A nanobody against a Streptomyces polyketide cyclase, round by round

An aspartate on a target loop stands out at this site, offering a negative charge beside a patch of aromatic helix residues. The target is a Streptomyces protein annotated as polyketide cyclase / dehydrase and lipid transport, possibly just one domain of it. All structures and binding outcomes here come from computation, and none from measurement.

Target sequence: MSVLSWTLPVVGEDEEGKRQLDPEEVWQGLLLKAENPVPFIAGITACQVLERHKDGLLREITVADRAKARERVVFHDRRLMVFHQVDDPYLAEIHNEIGRDEQGTTTLTIRVLLSAEGKAKGESDDSFVESTARYFGGIVQPIVDTIVRLRGGPGPGA

Starting nanobody: QVQLVESGGGLAQAGGSLRLSCAASGRTSDIFLYAWFRQPPGKEREFVAAGIVYSGRLYYADSVKGRFTISRDNAKNTVYLQMNSLKPEDTAVYYCAAAGLDPENPGKKFEYWGQGTQVTVSS

In silico complex, binder last:
């Protein structure tokens, strides 16, 4: 039990009705989330980008106005974004991966990868994995919805 | 729908130790953050320590780092604050707090507080 995973279709609605977001639209939404997760995840209350690189960034997020965490974000082929959890004993990585379902609809998969210590904790404490799955499972749809809202409407033209 | 009840407060001498407990009941599965706060006599409530249920990171106010330890027993839905090397300045009412998100309505946040337990540290 080392990986938790959720896959959702990324289906938008604009002024003309429903439409699917293409992978690049989803990627641009993920870049916005990497820069500032606050609009996407209700429990995150602040974010500061500490370093910027061609293939990623280092950021410090604040949870519930009190708990700071650093994440090194790495971009792969405009398809996969990996959030390395700096100095977290239990969480190693969070993945945001763009894919397609059997119908050709663009999907977003979010995976939570536990560290070796996190895996051991999950084996000795069933409630740890359950609580972790409950939290992340509750934020995945809002992330997709926000991507759709920010990228799937009329473009940022003008 | 979450109730928090603190216990373990009392009188201690400077340099001594106390362990506070916070028992959570009700709809506890939606909690993602647990914390301790304190209110010293005549002062505003201040942050002491926090932890996040899906993370191994722990957070402490500078004034208690190295002396206090927050922990959680998930099976018992209980949060602890181990207080070592107590100082008269640690005299306060200590409050347990928890925050959560409703997984059915992710934009809905909640925050719960206990009624507090008195800690008095004499010199």
């Amino acid at each position: 039990m080392s990986v938790l995973s959720w896959t959702l279709p990324v289906v938008g609605e604009d002024e003309e009705g429903k439409r699917q977001l293409d992978p690049e639209e989803v990627w641009q939404g993920l870049l916005l989330k990497a820069e500032n997760p606050v609009p996407f995840i209700a429990g995150i209350t602040a974010c500061q980008v500490l370093e910027r690189h061609k293939d990623g960034l280092l950021r410090e997020i604040t949870v519930a106005d009190r708990a700071k965490a650093r994440e090194r974000v790495v971009f792969h082929d405009r398809r996969l974004m990996v959030f390395h959890q700096v100095d977290d004993p239990y969480l190693a990585e969070i993945h945001n991966e763009i894919g397609r379902d059997e119908q050709g609809t663009t999907t977003l998969t979010i995976r939570v990868l536990l560290s070796a210590e996190g895996k051991a904790k999950g084996e000795s404490d069933d409630s740890f994995v359950e609580s972790t799955a409950r939290y992340f499972g509750g934020i995945v749809q809002p992330i997709v919805d926000t991507i759709v809202r920010l990228r799937g409407g009329p473009g940022p033209g003008a | 729908q979450v109730q928090l009840v603190e216990s373990g407060g009392g009188l201690a001498q400077a340099g001594g130790s106390l362990r506070l407990s916070c028992a959570a009941s009700g709809r506890t599965s939606d909690i993602f953050l647990y914390a301790w706060f304190r209110q010293p006599p005549g002062k505003e409530r201040e942050f002491v320590a926090a932890g996040i249920v899906y993370s191994g990171r722990l957070y402490y106010a500078d004034s208690v780092k190295g002396r206090f330890t927050i922990s959680r027993d998930n099976a018992k839905n209980t949060v602890y604050l181990q207080m070592n090397s107590l100082k008269p300045e640690d005299t306060a009412v200590y409050y347990c707090a928890a925050a959560g998100l409703d997984p059915e309505n992710p934009g809905k946040k909640f925050e719960y507080w206990g009624q507090g337990t008195q800690v008095t540290v004499s010199s």

Residues are numbered sequentially along each chain, not by an antibody scheme. The aspartate is target Asp88, which meets the binder's CDR2 loop. CDR2 also reaches the helix carrying target Tyr135, as do CDR1 and CDR3, while the framework rests on target Arg66. Each round makes a substitution in the parent, the best design so far, and is ranked against it.

Round 1 is V53A, at a CDR2 valine that packs against Ser131 of the target helix. It is predicted to be tolerated, ranking about level, and the parent stays. Alanine only grazes Ser131, so the valine's extra methyl groups probably contribute little.

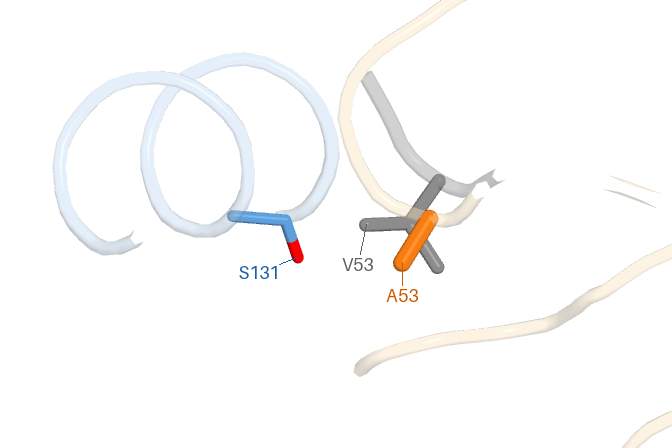
V53A beside target Ser131, with the old side chain gray, the new one orange and target residues blue, as in all close-ups. In every panel, a dashed line is a polar contact in that particular model; the description keeps to bonds found in a majority of the models.

Round 2 tries Y54I next door, where the tyrosine lies against target Leu91, Thr132, Tyr135 and Phe136. The variant ranks worse. Isoleucine keeps the helix contacts and adds Ser131, but loses Leu91. A short, branched side chain probably spans this hydrophobic patch less well.

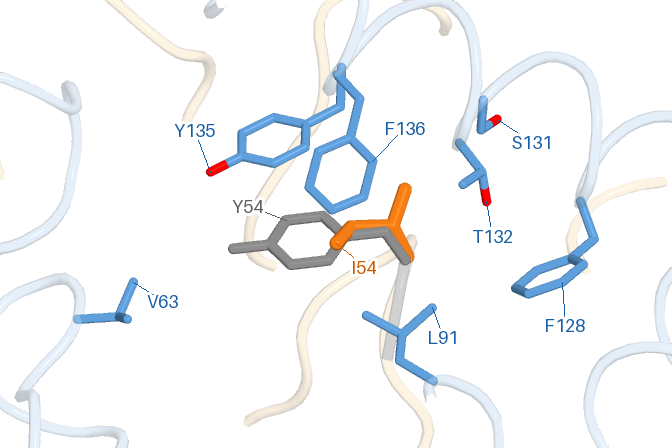
Y54I among target Leu91, Thr132, Tyr135 and Phe136.

In round 3, G56N replaces a CDR2 glycine whose backbone hydrogen-bonds to target Asp88. This is predicted to be severely damaging, and no reliable bound arrangement emerges. Glycine fits tight spaces and adopts backbone angles that other residues find costly; either property could matter here.

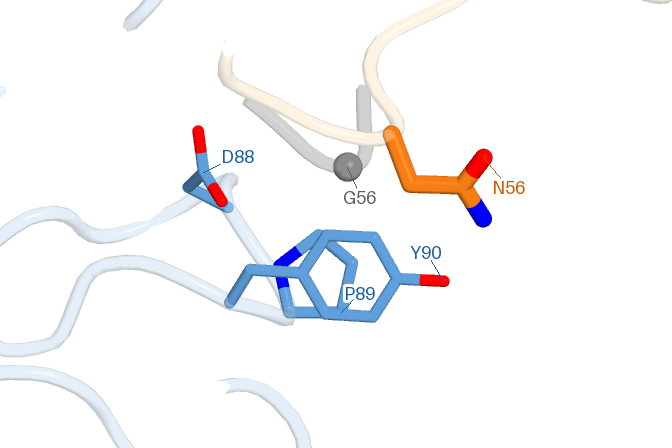
G56N near target Asp88, Pro89 and Tyr90.

Round 4 brings S55R, at a CDR2 serine that also hydrogen-bonds to target Asp88. The design ranks higher and becomes the parent. Arg55 forms a salt bridge with target Glu71, hydrogen-bonds to Gln85 and lies along Asp88 and Leu91. Binder Arg57 trades its hydrogen bonds to the backbone of target Arg70 and Val86 for a salt bridge with Asp87 and a backbone hydrogen bond to Asp88. A long, positive side chain likely suits this acidic region, reaching partners that serine cannot.

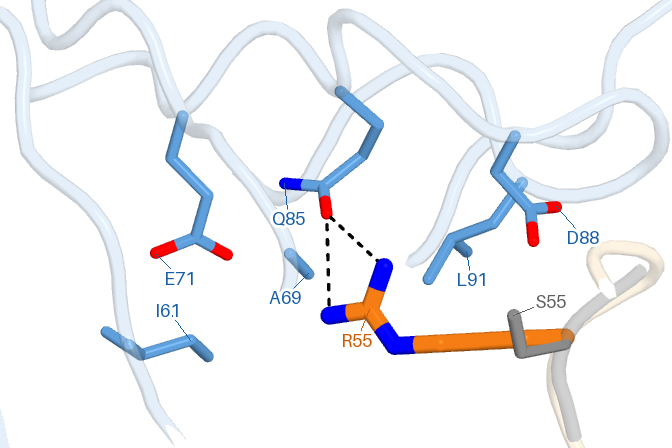
S55R with target Glu71, Gln85, Asp88 and Leu91.

Round 5 tests G56R, at the glycine whose backbone bonds to target Asp88. It ranks far lower, with no dependable pose. Even a charge complementary to the aspartate does not help, which suggests a problem of space or backbone shape.

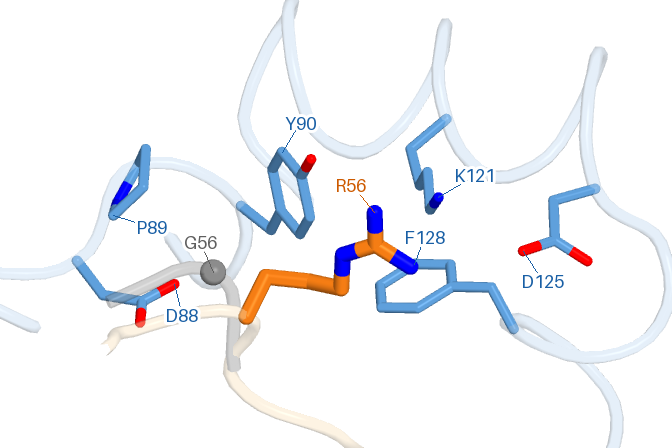
G56R laid onto the parent's pose, near target Asp88, Pro89 and Tyr90.

Round 6, Y54F, removes the hydroxyl from the ring that sits against target Leu91, Thr132, Tyr135 and Phe136. The result ranks lower. Phenylalanine touches the same residues, so the contacts do not explain the preference for tyrosine.

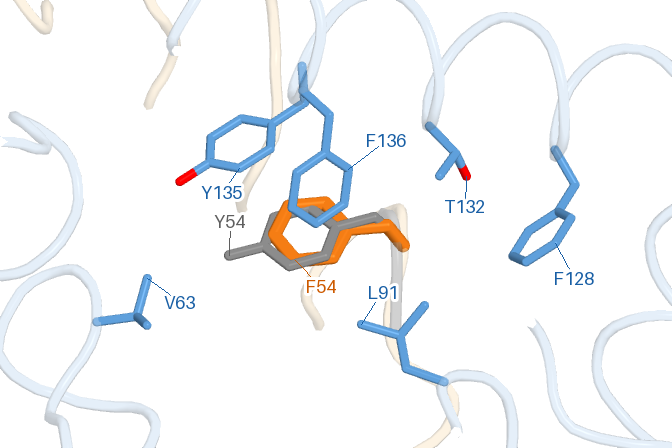
Y54F among target Leu91, Thr132, Tyr135 and Phe136.

Round 7 moves to CDR3 with N105G, at an asparagine that has no lasting contact with the target. The substitution is predicted to be damaging. Glycine makes no steady contact either, but binder Pro106 leaves target Pro142, and binder Ser29 and Asp30 lose their polar links to target Arg134. The effect may be indirect, through a more flexible loop.

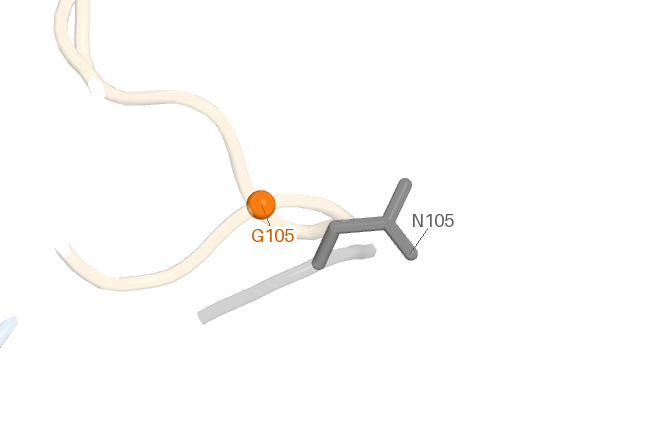
N105G, with the parent laid onto the new pose and no target residue close enough to draw.

Round 8 puts G56I at the glycine bonded through its backbone to target Asp88. The variant ranks far worse and cannot be placed with confidence. Polar, charged and hydrophobic replacements have now fared alike, suggesting that this position needs glycine itself.

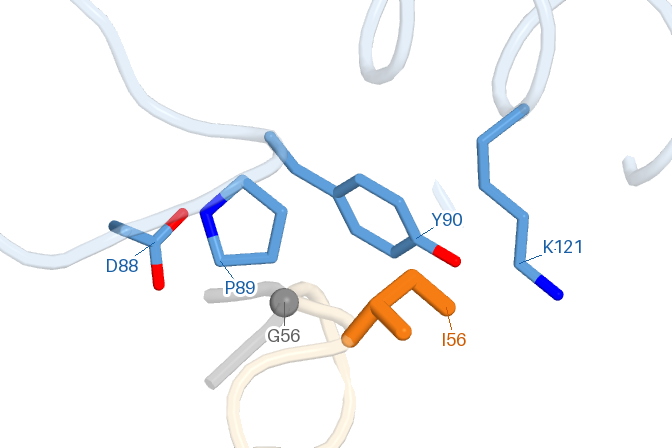
G56I laid onto the parent's pose, near target Asp88, Pro89 and Tyr90.

In round 9, G107I alters a CDR3 glycine that only brushes target Ala42 and Pro142. It ranks much lower. Ile107 gains a backbone-to-backbone hydrogen bond with target Gly43, but binder Phe32 loses target Ala64 and framework Phe37 loses target Arg66. The branched residue may reshape the loop and shift the binder's seating.

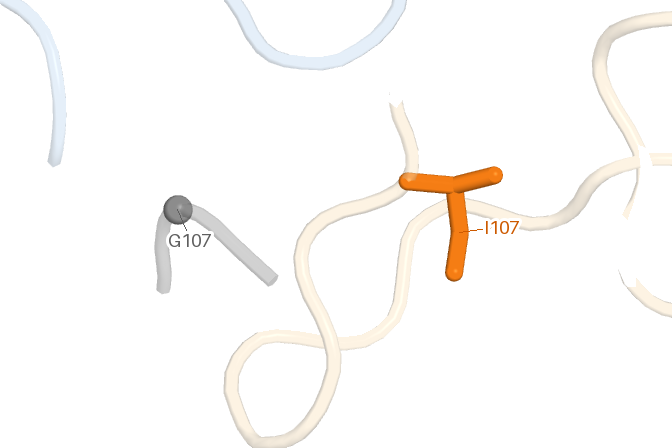
G107I, with the parent laid onto the new pose and no target residue close enough to draw.

Round 10 is Y59F. This CDR2 tyrosine rests on target Ala67 and Lys68 and hydrogen-bonds to the Lys68 backbone. The change is predicted to be strongly damaging. Phenylalanine keeps the packing but loses that bond, and binder Arg57 loses its backbone bond to target Asp88. The hydroxyl probably anchors CDR2 to the target strand.

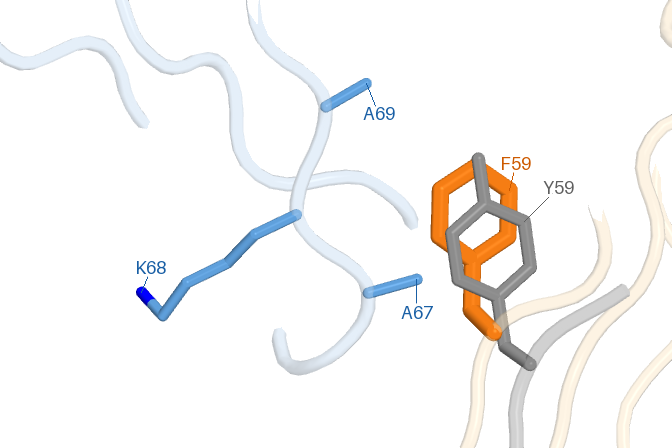
Y59F beside target Ala67, Lys68 and Ala69.

Round 11 turns to CDR1 with F32R, where the ring nestles among target Gly43, Val63, Ala64 and Tyr135. The design ranks far lower, and no trustworthy complex is predicted. Burying a charge among these largely nonpolar neighbors is likely to be costly.

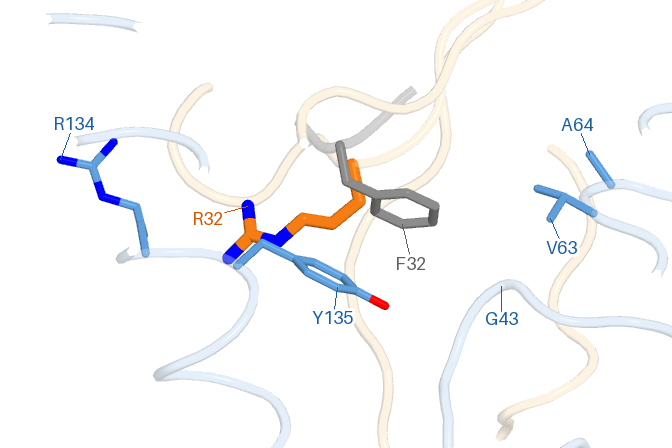
F32R among target Gly43, Val63, Ala64 and Tyr135.

Round 12 introduces K109Y, at a CDR3 lysine in glancing contact with target Ala42 and Thr45. This is predicted to be advantageous, and the variant becomes the parent, retaining Arg55. Tyr109 packs against target Thr45 and Ala64, where a flat ring probably covers the small side chains better than a flexible lysine. The polar links from binder Ser29 and Asp30 to target Arg134 disappear, so their loss in earlier rounds is a weak explanation by itself.

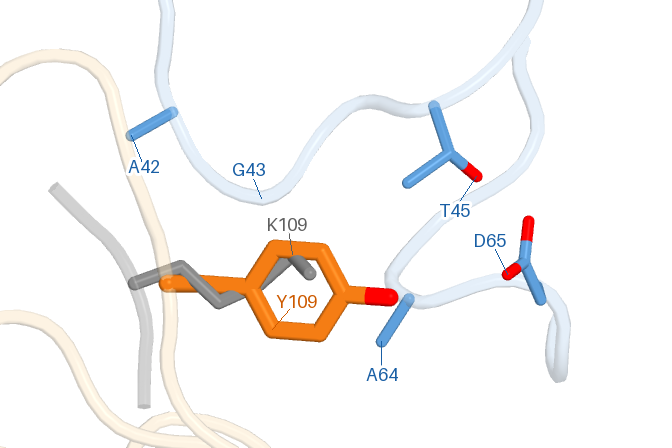
K109Y near target Ala42, Thr45 and Ala64.

In round 13, P106R replaces a CDR3 proline that just skims target Ala42. It ranks far worse. Arginine makes only faint contact with Ala42 and Gly43, while binder Phe32 loses target Val63 and Ala64, and binder Phe47 replaces Phe37 against target Arg66. Proline's rigidity may hold the loop in a shape that supports the surrounding interface.

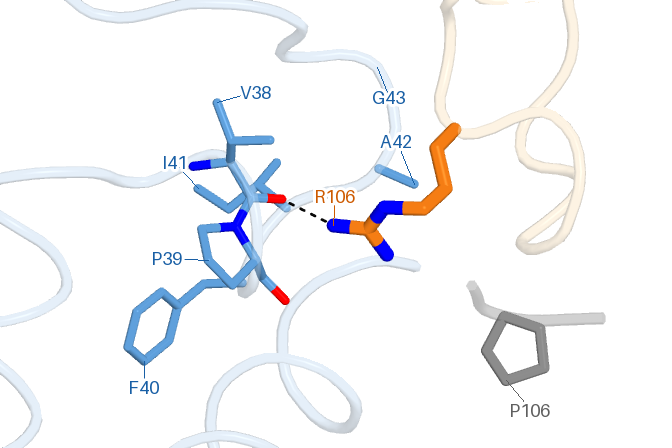
P106R, with the parent laid onto the new pose, near target Ala42 and Gly43.

Round 14 tries I52E, at a CDR2 isoleucine lying against target Val63 and Ala67. The variant ranks lower. Glutamate hardly reaches Val63, and binder Tyr54 loses its packing against target Leu91 and Thr132. A carboxylate seems a poor match for this nonpolar surface.

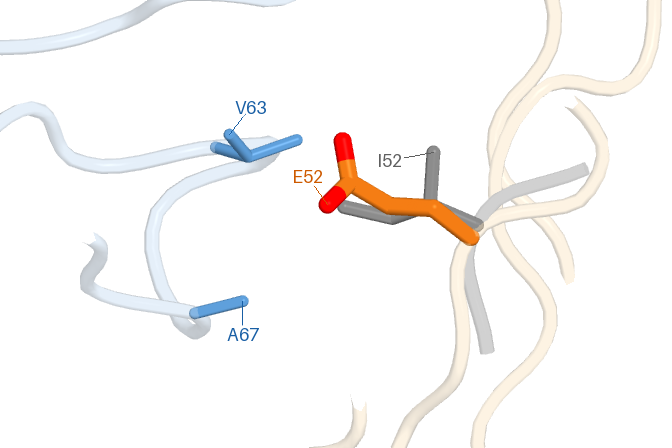
I52E beside target Val63 and Ala67.

Round 15 is A99E, at a CDR3 alanine that lightly touches target Ala64. The substitution is predicted to be highly damaging. Glu99 packs on Ala64 and makes a salt bridge with target Arg66, yet binder Phe32 loses Ala64. Crowding, or the cost of stripping water from the carboxylate, may outweigh the new ion pair.

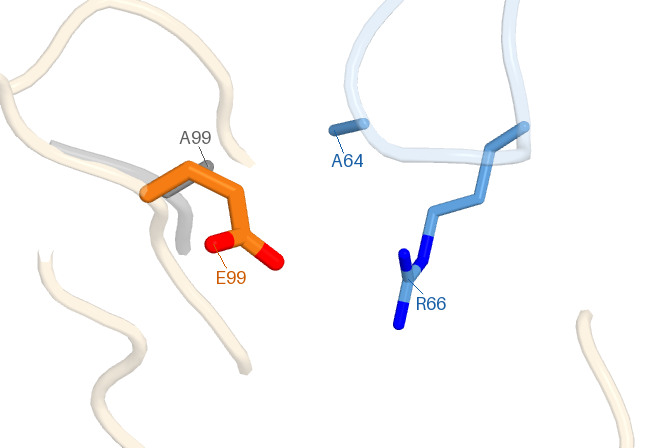
A99E beside target Ala64 and Arg66.

Round 16 tests I52F, at the isoleucine that packs against target Val63 and Ala67. It ranks much worse. Phenylalanine touches the same residues, but binder Arg55 loses its salt bridge with target Glu71. The larger ring may displace CDR2; taken with the glutamate result, this suggests that both shape and nonpolar character matter here.

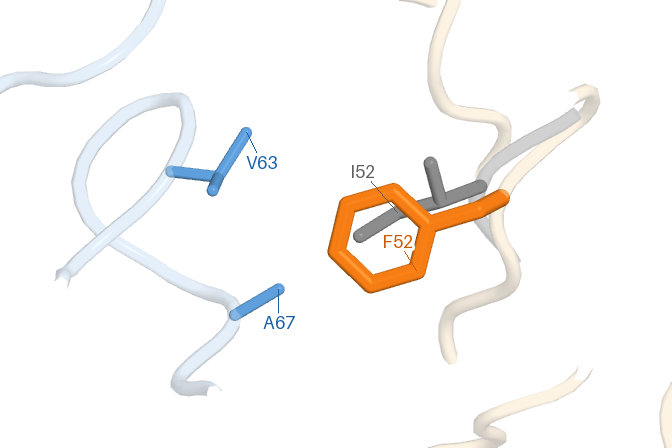
I52F beside target Val63 and Ala67.

The best design overall is S55R+K109Y, which ranks far higher than the start and has a confidently predicted interface.

Final nanobody: QVQLVESGGGLAQAGGSLRLSCAASGRTSDIFLYAWFRQPPGKEREFVAAGIVYRGRLYYADSVKGRFTISRDNAKNTVYLQMNSLKPEDTAVYYCAAAGLDPENPGKYFEYWGQGTQVTVSS

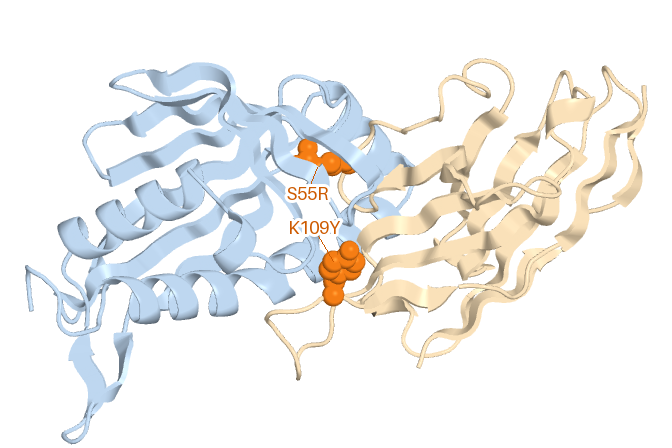
The final complex, with the target pale blue, the binder pale orange and the side chains that differ from the start as orange spheres.

Against this target, the predictions favor an interface built around CDR2. Binder position 55 does best with a long, positive side chain reaching target Glu71 and Gln85, while Arg57 pairs with target Asp87. Between them, position 56 needs glycine, its backbone bonded to target Asp88. Tyrosine is preferred at 54, against target Leu91 and the helix, and at 59, where it bonds to the backbone of target Lys68. Around target Val63 and Ala64, the predictions favor hydrophobic fit: isoleucine at binder position 52, phenylalanine at 32 and tyrosine at 109, which also covers target Thr45. Position 53 tolerates a smaller residue.

The predictions argue against charges at binder positions 32, 52 and 99, extra bulk at 52, and dropping either tyrosine hydroxyl in CDR2. They also favor keeping CDR3 residues Asn105, Pro106 and Gly107, which make little direct contact but may set the loop's shape. A new hydrogen bond or salt bridge is worth having only when the rest of the interface can accommodate it.